# Side-chain swaps in a minibinder against FliJ

The target is the bacterial flagellar protein FliJ.

Target sequence: MPFAYRLEKVLKYRIQQRDDQINVVTAAMNEVARIQAEIDKKVNEVRIVQRNKRTAPHVMLESYDKYLQHLYELIQQLEEEKQKAIEILEQEKEKLKEMEKAVKVLEKHKEKARERYLEEEKRLEMKRLDEVASQKYFAKMQVKKEEELTELTEEERRLLNDGQ

Starting minibinder sequence: GSIDFDIDVDGMSQRDLAVFLVEQLLDSPDPGEALEEIKEILSHADYPDSDLSEIIEELKEIVEEMEEVDQ

A model of the two together, with the target as the first chain:
């Protein structure tokens, strides 16, 4: 009989859960990256506005300052959003670690079960070979016994003929 | 911390029982303690002793692997 792991369904379910959680972690990583890209855009815009302010007409300076303050507030809001996204990412990573442990446990258990199966198959094959050897031994001894009986009968026949 | 055994374990096949108990261990924060609770519950279950012994030995192996992985 081929090896059949009793808990294969549990193992496959746990593998699927781990693989689904990998996708969740990847999505959380992408969200952090998305927010960082927005921060980088706003930081670059600050640099551009600061440069343009250096040559701006005096009447426009208050407008530049108000826009820069707005950008700084947006960057602060985005940094706060990024921190929340990082916390979510770390939570999902911890979940993934636990799912990976469960898969590893079942994989080790399956390998031990497979080893026991192979040892039992080996034991049964050795038993079969020993039984075959025993059958050959008894068959060989039976032939030898019949040959000895036949030879003795011929020897007995010879003795009777020699006696005159 | 307790294992949720509100489900009627006496109505389950041996395979379904083993699967259910393995799931409880894998999700447990203290698998050694969970195993001892399972042994106590199974001591009152209406199953042949040989079937229970086979399940308990399998659960012990799972707990051992869980403790090794945590190392």
């Amino acid at each position: 009989m081929p090896f059949a792991y009793r808990l294969e369904k549990v193992l496959k379910y746990r593998i699927q859960q781990r693989d689904d959680q990998i996708n969740v972690v990847t999505a959380a990583m992408n969200e952090v990256a998305r927010i960082q890209a927005e921060i980088d855009k706003k930081v670059n815009e600050v640099r551009i506005v600061q440069r343009n302010k250096r040559t701006a007409p005096h009447v426009m300076l208050e407008s530049y300052d108000k826009y820069l303050q707005h950008l700084y507030e947006l960057i602060q809001q985005l940094e706060e959003e990024k921190q929340k996204a990082i916390e979510i990412l770390e939570q999902e990573k911890e979940k993934l670690k636990e799912m990976e442990k469960a898969v590893k446990v079942l994989e080790k258990h399956k390998e031990k079960a497979r080893e026991r199966y192979l040892e039992e198959e080996k034991r049964l094959e050795m038993k079969r070979l020993d039984e075959v050897a025993s059958q050959k031994y008894f068959a060989k001894m039976q032939v030898k016994k019949e040959e000895e009986l036949t030879e003795l009968t011929e020897e007995e026949r010879r003795l009777l003929n020699d006696g005159q | 911390g307790s294992i949720d055994f509100d489900i009627d374990v006496d109505g389950m096949s041996q395979r379904d029982l083993a699967v259910f108990l393995v799931e409880q261990l894998l999700d447990s924060p203290d698998p050694g303690e969970a195993l001892e609770e399972i042994k106590e519950i199974l001591s009152h279950a209406d199953y042949p002793d040989s079937d229970l012994s086979e399940i308990i030995e399998e659960l012990k192996e799972i707990v051992e692997e869980m403790e090794e992985v945590d190392q």

All structures and binding effects described here are computed predictions, not experimental findings.

## 1. Gln14Tyr

Would Gln14Tyr, in the binder's first helix, be a gain or a loss for binding? Neither, by prediction. Glutamine only grazes the target's Arg6, whereas the tyrosine ring rests against it, but the added contact brings no clear benefit. The starting design remains the template, the best design so far and the base for the next swap.

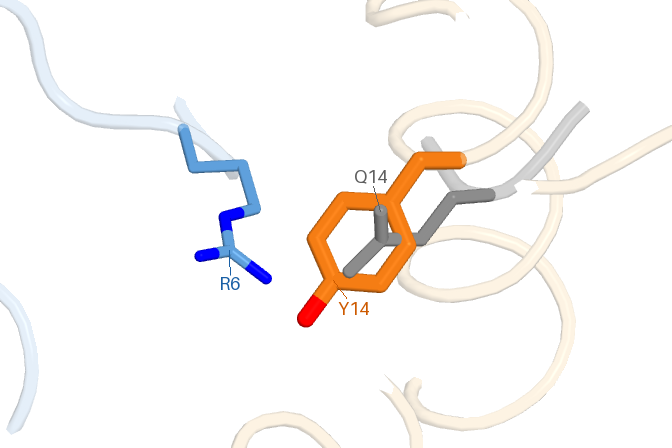
Gln14Tyr beside Arg6, with the old side chain in gray, the new one in orange and target residues in blue. Each close-up shows one of several predicted models, with close polar atoms joined by dashes; only those that persist from model to model count as bonds in the text.

## 2. Arg15Gln

Is Arg15Gln, one position along, favourable or unfavourable for binding? It is predicted to be favourable. Arginine hardly reaches the target's Arg6, while glutamine hydrogen-bonds to both its backbone and its side chain. A neutral amide probably suits this spot because it can donate and accept hydrogen bonds without bringing like charges together. This mutant becomes the template.

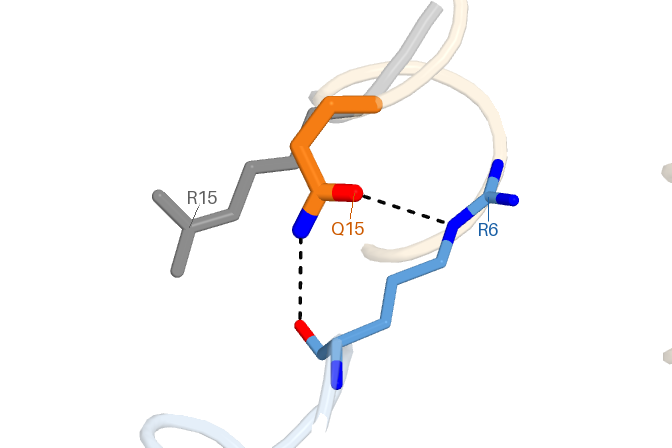
Arg15Gln with the target's Arg6.

## 3. Val22Ala

How does Val22Ala, in the first helix, affect the thermodynamic favourability of binding? The predicted favourability drops steeply. Both side chains lie against the target's Leu7, but alanine offers much less hydrophobic surface. The binder's Ala18 now meets the target's Arg6, while Gln15 loses its hydrogen bond to that side chain, suggesting that valine also helps seat the helix. Val22 stays.

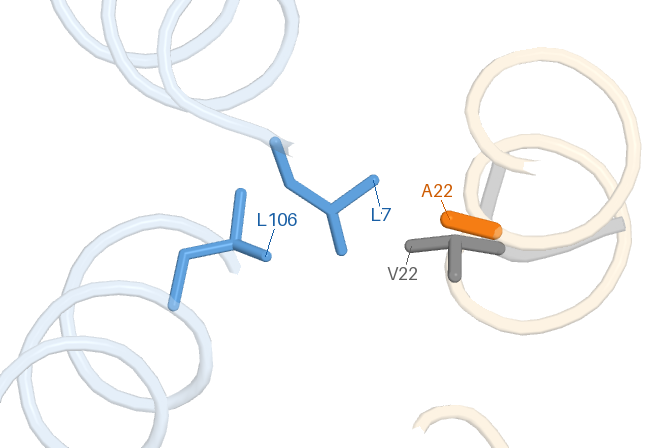
Val22Ala with the target's Leu7 and Leu106.

## 4. Glu23His

Does binding gain or lose from Glu23His, also in the first helix? The model predicts a gain. In the template, glutamate simply leans on the target's Val10. Histidine keeps that contact, adds Tyr13, and hydrogen-bonds to Arg14 through both its backbone and its ring. The binder's Glu58 also picks up the target's Leu7. A flat ring with polar nitrogens seems well matched to this partly hydrophobic, partly polar patch. His23 joins the template.

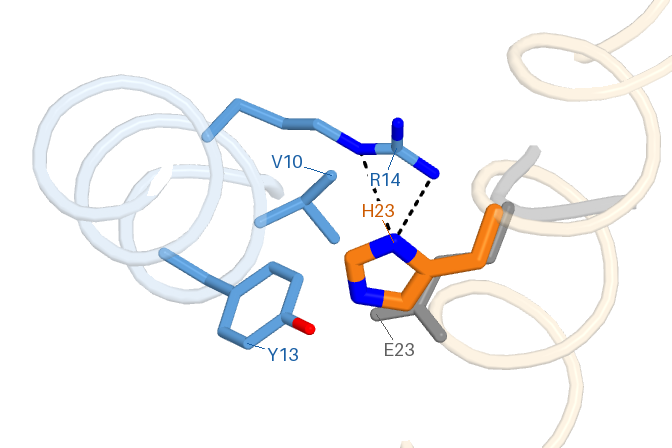
Glu23His with the target's Val10, Tyr13 and Arg14.

## 5. Ile3Leu

Is Ile3Leu, in a loop near the binder's N-terminus, favourable or unfavourable? It looks neutral in the prediction. Neither side chain makes lasting contact with FliJ, so exchanging these similar hydrophobic residues offers little. The template is unchanged.

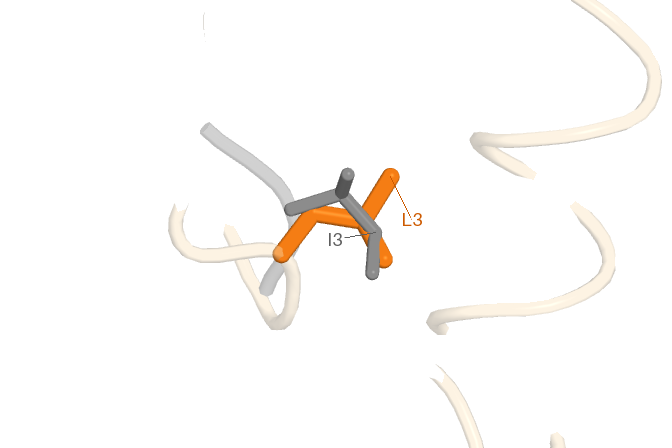
Ile3Leu, with no target residue near enough to draw.

## 6. Asp27Leu

What happens to the favourability of binding with Asp27Leu, in the first helix? It is computed to fall sharply. Aspartate forms a salt bridge with the target's Arg14, which leucine merely brushes. The likely cost is that a positive charge at the interface loses its partner, a role no hydrocarbon side chain can fill. Asp27 is retained.

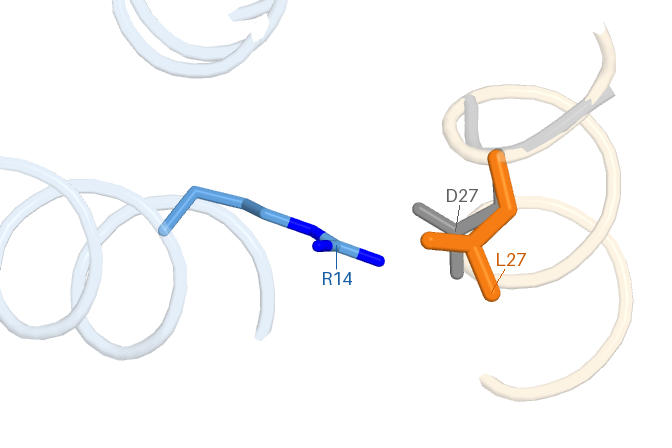
Asp27Leu with the target's Arg14.

## 7. Val19Glu

Would Val19Glu, earlier in that helix, be a gain or a loss? A predicted gain. Valine touches the target's Val10, and the longer glutamate keeps this contact while extending to Lys9. Its negative charge may also suit the basic surroundings, although no salt bridge appears. The template now carries Arg15Gln/Val19Glu/Glu23His.

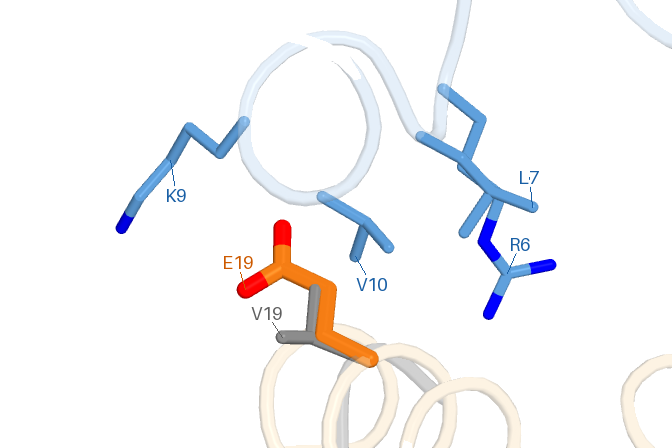
Val19Glu with the target's Arg6, Leu7, Lys9 and Val10.

## 8. Met66Gln

Is Met66Gln, in the binder's third helix, favourable or unfavourable? Neither; the modelled effect is negligible. Glutamine sits against the target's Val105 as methionine does, so this contact apparently tolerates a polar tip. The binder's Glu68 gains a salt bridge with the target's Lys112, without an overall advantage. The swap is not kept.

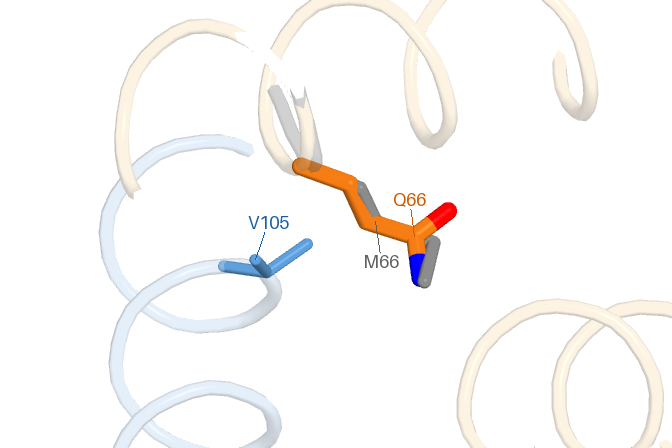
Met66Gln with the target's Val105.

## 9. Val69Tyr

How is the favourability of binding affected by Val69Tyr, near the end of the third helix? It is predicted to hold steady. Valine contacts the target's Lys101, Lys104 and Val105, while tyrosine keeps only the lysines. The binder's Met66 gains Lys101, but its Leu26 loses Val105. The larger ring seems to redistribute the packing without improving it, and Val69 stays.

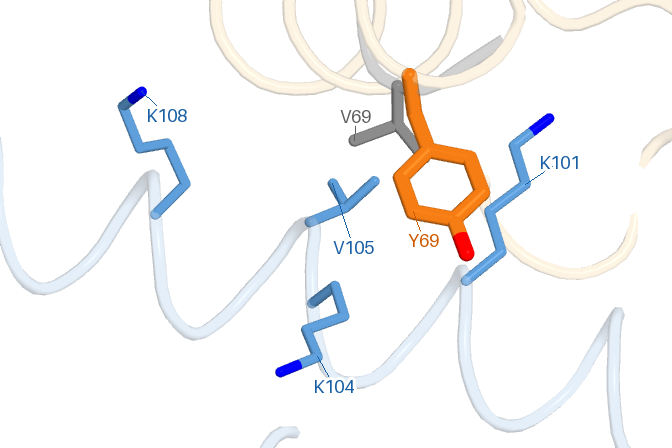
Val69Tyr with the target's Lys101, Lys104, Val105 and Lys108.

## 10. Glu61Asp

Does Glu61Asp, in the third helix, bring a gain or a loss? Neither is predicted. Glutamate hydrogen-bonds to the target's His109 and forms a salt bridge with Arg116, whereas the shorter aspartate scarcely reaches either. The contacts do not explain why losing these bonds costs so little. The template keeps Glu61.

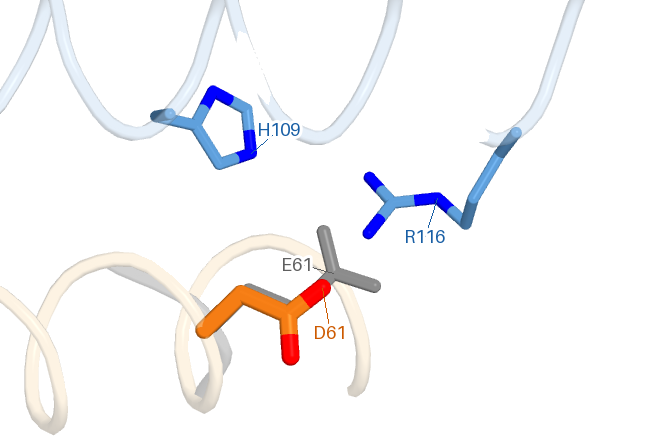
Glu61Asp with the target's His109 and Arg116.

## 11. Glu54Asp

Is Glu54Asp, earlier in the third helix, favourable or unfavourable? It is computed to be neutral. Glu54 forms a salt bridge with the target's Arg6 in the starting design but only skims it in the present template. Aspartate skims it too, with the same charge, so little changes and the swap is set aside.

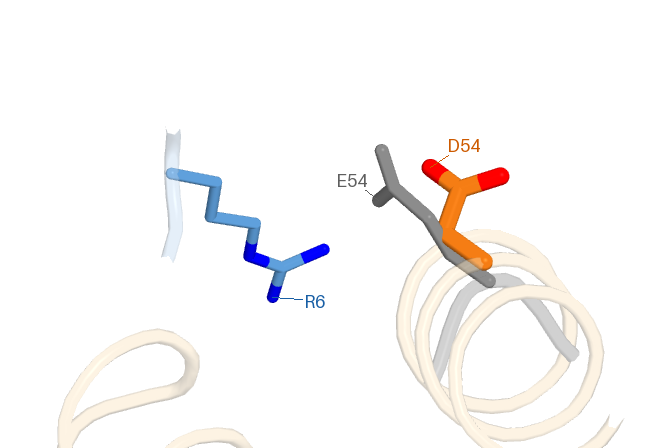
Glu54Asp with the target's Arg6.

## 12. Gln14Pro

How does the favourability of binding respond to Gln14Pro, in the first helix? It is essentially unaffected in the model. Proline, like glutamine, makes only glancing contact with the target's Arg6. Proline often disrupts helices, but is probably tolerated here because the position lies near the start of one. Gln14 remains.

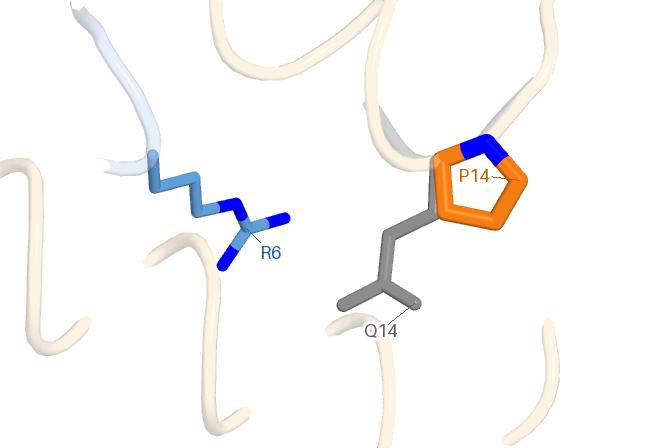
Gln14Pro with the target's Arg6.

## 13. Glu68Gln

Would Glu68Gln, late in the third helix, be a gain or a loss? Neither one, according to the prediction. Both residues lie at the fringe of the target's Lys112, so removing the charge breaks no steady salt bridge. The template stays as it is.

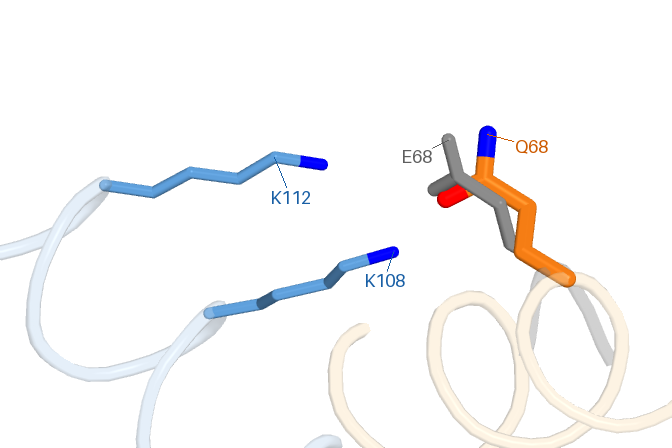
Glu68Gln with the target's Lys108 and Lys112.

## 14. His44Asn

Is His44Asn, in the binder's second helix, favourable or unfavourable? The predicted effect is neutral. Neither the ring nor the smaller amide has a steady partner on FliJ, which probably explains the indifference. The swap is not carried forward.

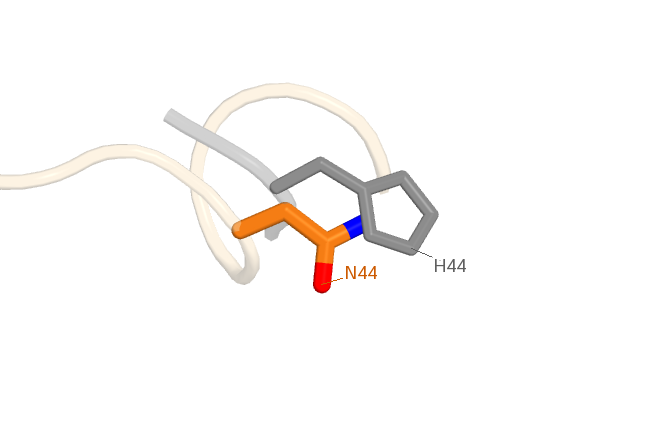
His44Asn, with no target residue close enough to show.

## 15. Glu54Tyr

What does Glu54Tyr, in the third helix, do to the favourability of binding? It leaves the prediction about level. Tyrosine settles against the target's Arg6, which glutamate only skims. With glutamate, aspartate and tyrosine faring alike, this position seems to contribute little. Glu54 is retained.

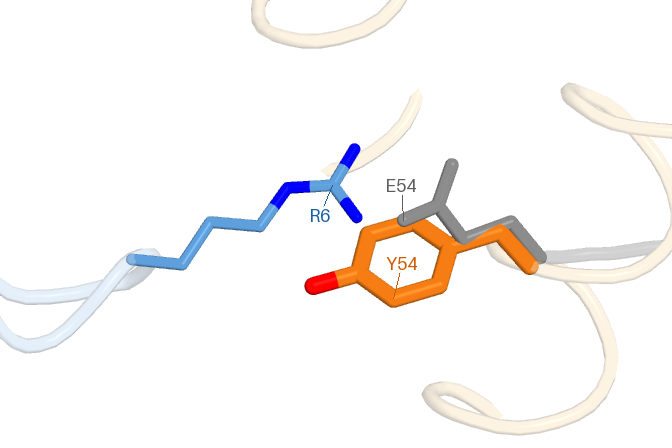
Glu54Tyr with the target's Arg6.

## 16. His23Arg

Is His23Arg, in the first helix, a gain or a loss for binding? A predicted loss. Histidine nestles against the target's Val10, Tyr13 and Arg14 and hydrogen-bonds to the last. Arginine gives up those bonds and Tyr13, only grazing Val10 and Arg14, and the binder's Glu19 loses the target's Lys9. Repulsion from Arg14 may contribute, but since glutamate also trails histidine, the ring's fit probably matters beyond charge. His23 stays.

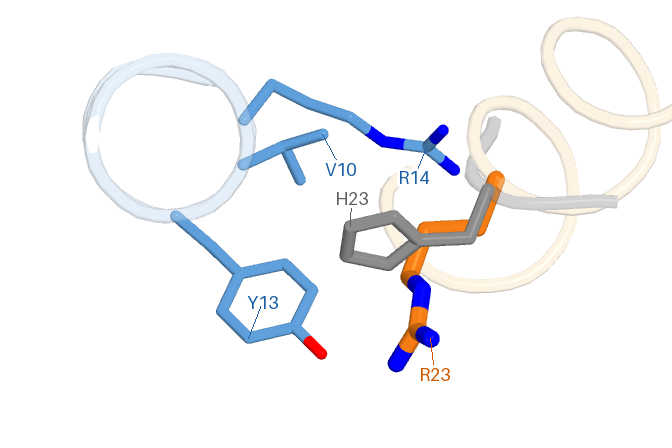
His23Arg with the target's Val10, Tyr13 and Arg14.

## 17. Ile62Leu

Is Ile62Leu, in the third helix, favourable or unfavourable? Neither; it looks neutral in the model. Both isomers rest against the target's His109, so the position of the branch appears unimportant. The binder's Glu65 loses contact with the target's Val105 at no evident cost. The template is unchanged.

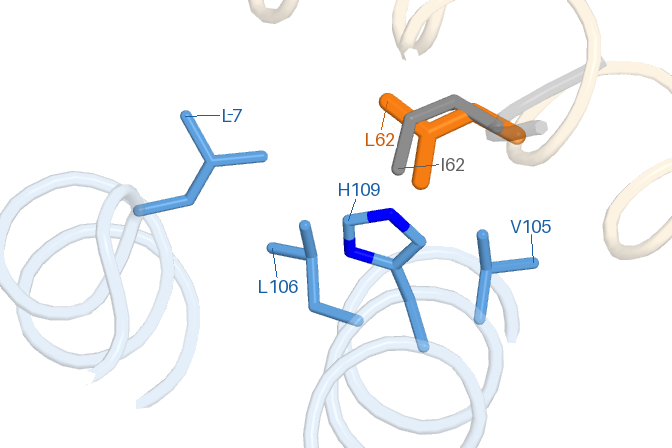
Ile62Leu with the target's Leu7, Val105, Leu106 and His109.

## What does FliJ want from a binder?

The best design is Arg15Gln/Val19Glu/Glu23His. It is predicted to bind far better than the starting design, with a confidently modelled interface.

Final sequence: GSIDFDIDVDGMSQQDLAEFLVHQLLDSPDPGEALEEIKEILSHADYPDSDLSEIIEELKEIVEEMEEVDQ

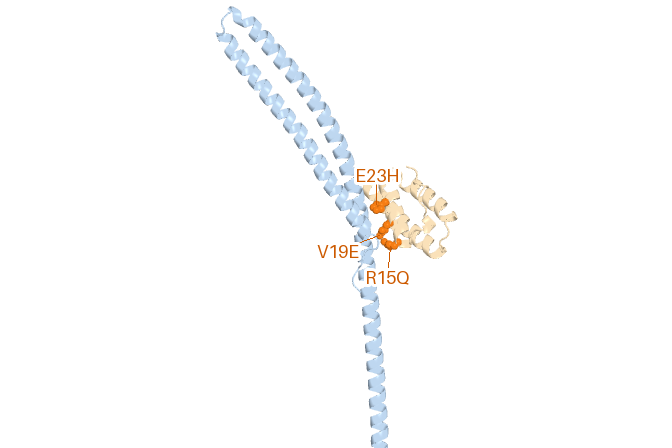
The final complex, with the target in pale blue, the binder in pale orange and the side chains changed from the start as orange spheres.

The predictions are most sensitive to the binder's first helix, which faces the target's stretch from Arg6 to Arg14. They favour a neutral hydrogen-bonding amide at binder position 15, a glutamate that reaches Lys9 at 19, valine's hydrophobic bulk against Leu7 at 22, a histidine ring at 23, and an acid paired with Arg14 at 27. Hydrophobic Leu26 spans the target's Arg14, Ala102, Val105 and Leu106, though its importance is untested.

The third helix supplies hydrophobic contacts around the target's Val105 and His109. Its Glu58, Glu61, Glu65 and Asp70 pair with the target's Arg6, Arg116, Lys112 and Lys101, respectively. No swap tried in this helix clearly shifts predicted binding, even one that loses the salt bridge at 61.

The predictions argue most strongly against shrinking the binder's Val22 to alanine or replacing its Asp27 with leucine. They also disfavour arginine at 15 or 23, close to the target's own arginines, and give no clear reward for tyrosine at 14, 54 or 69.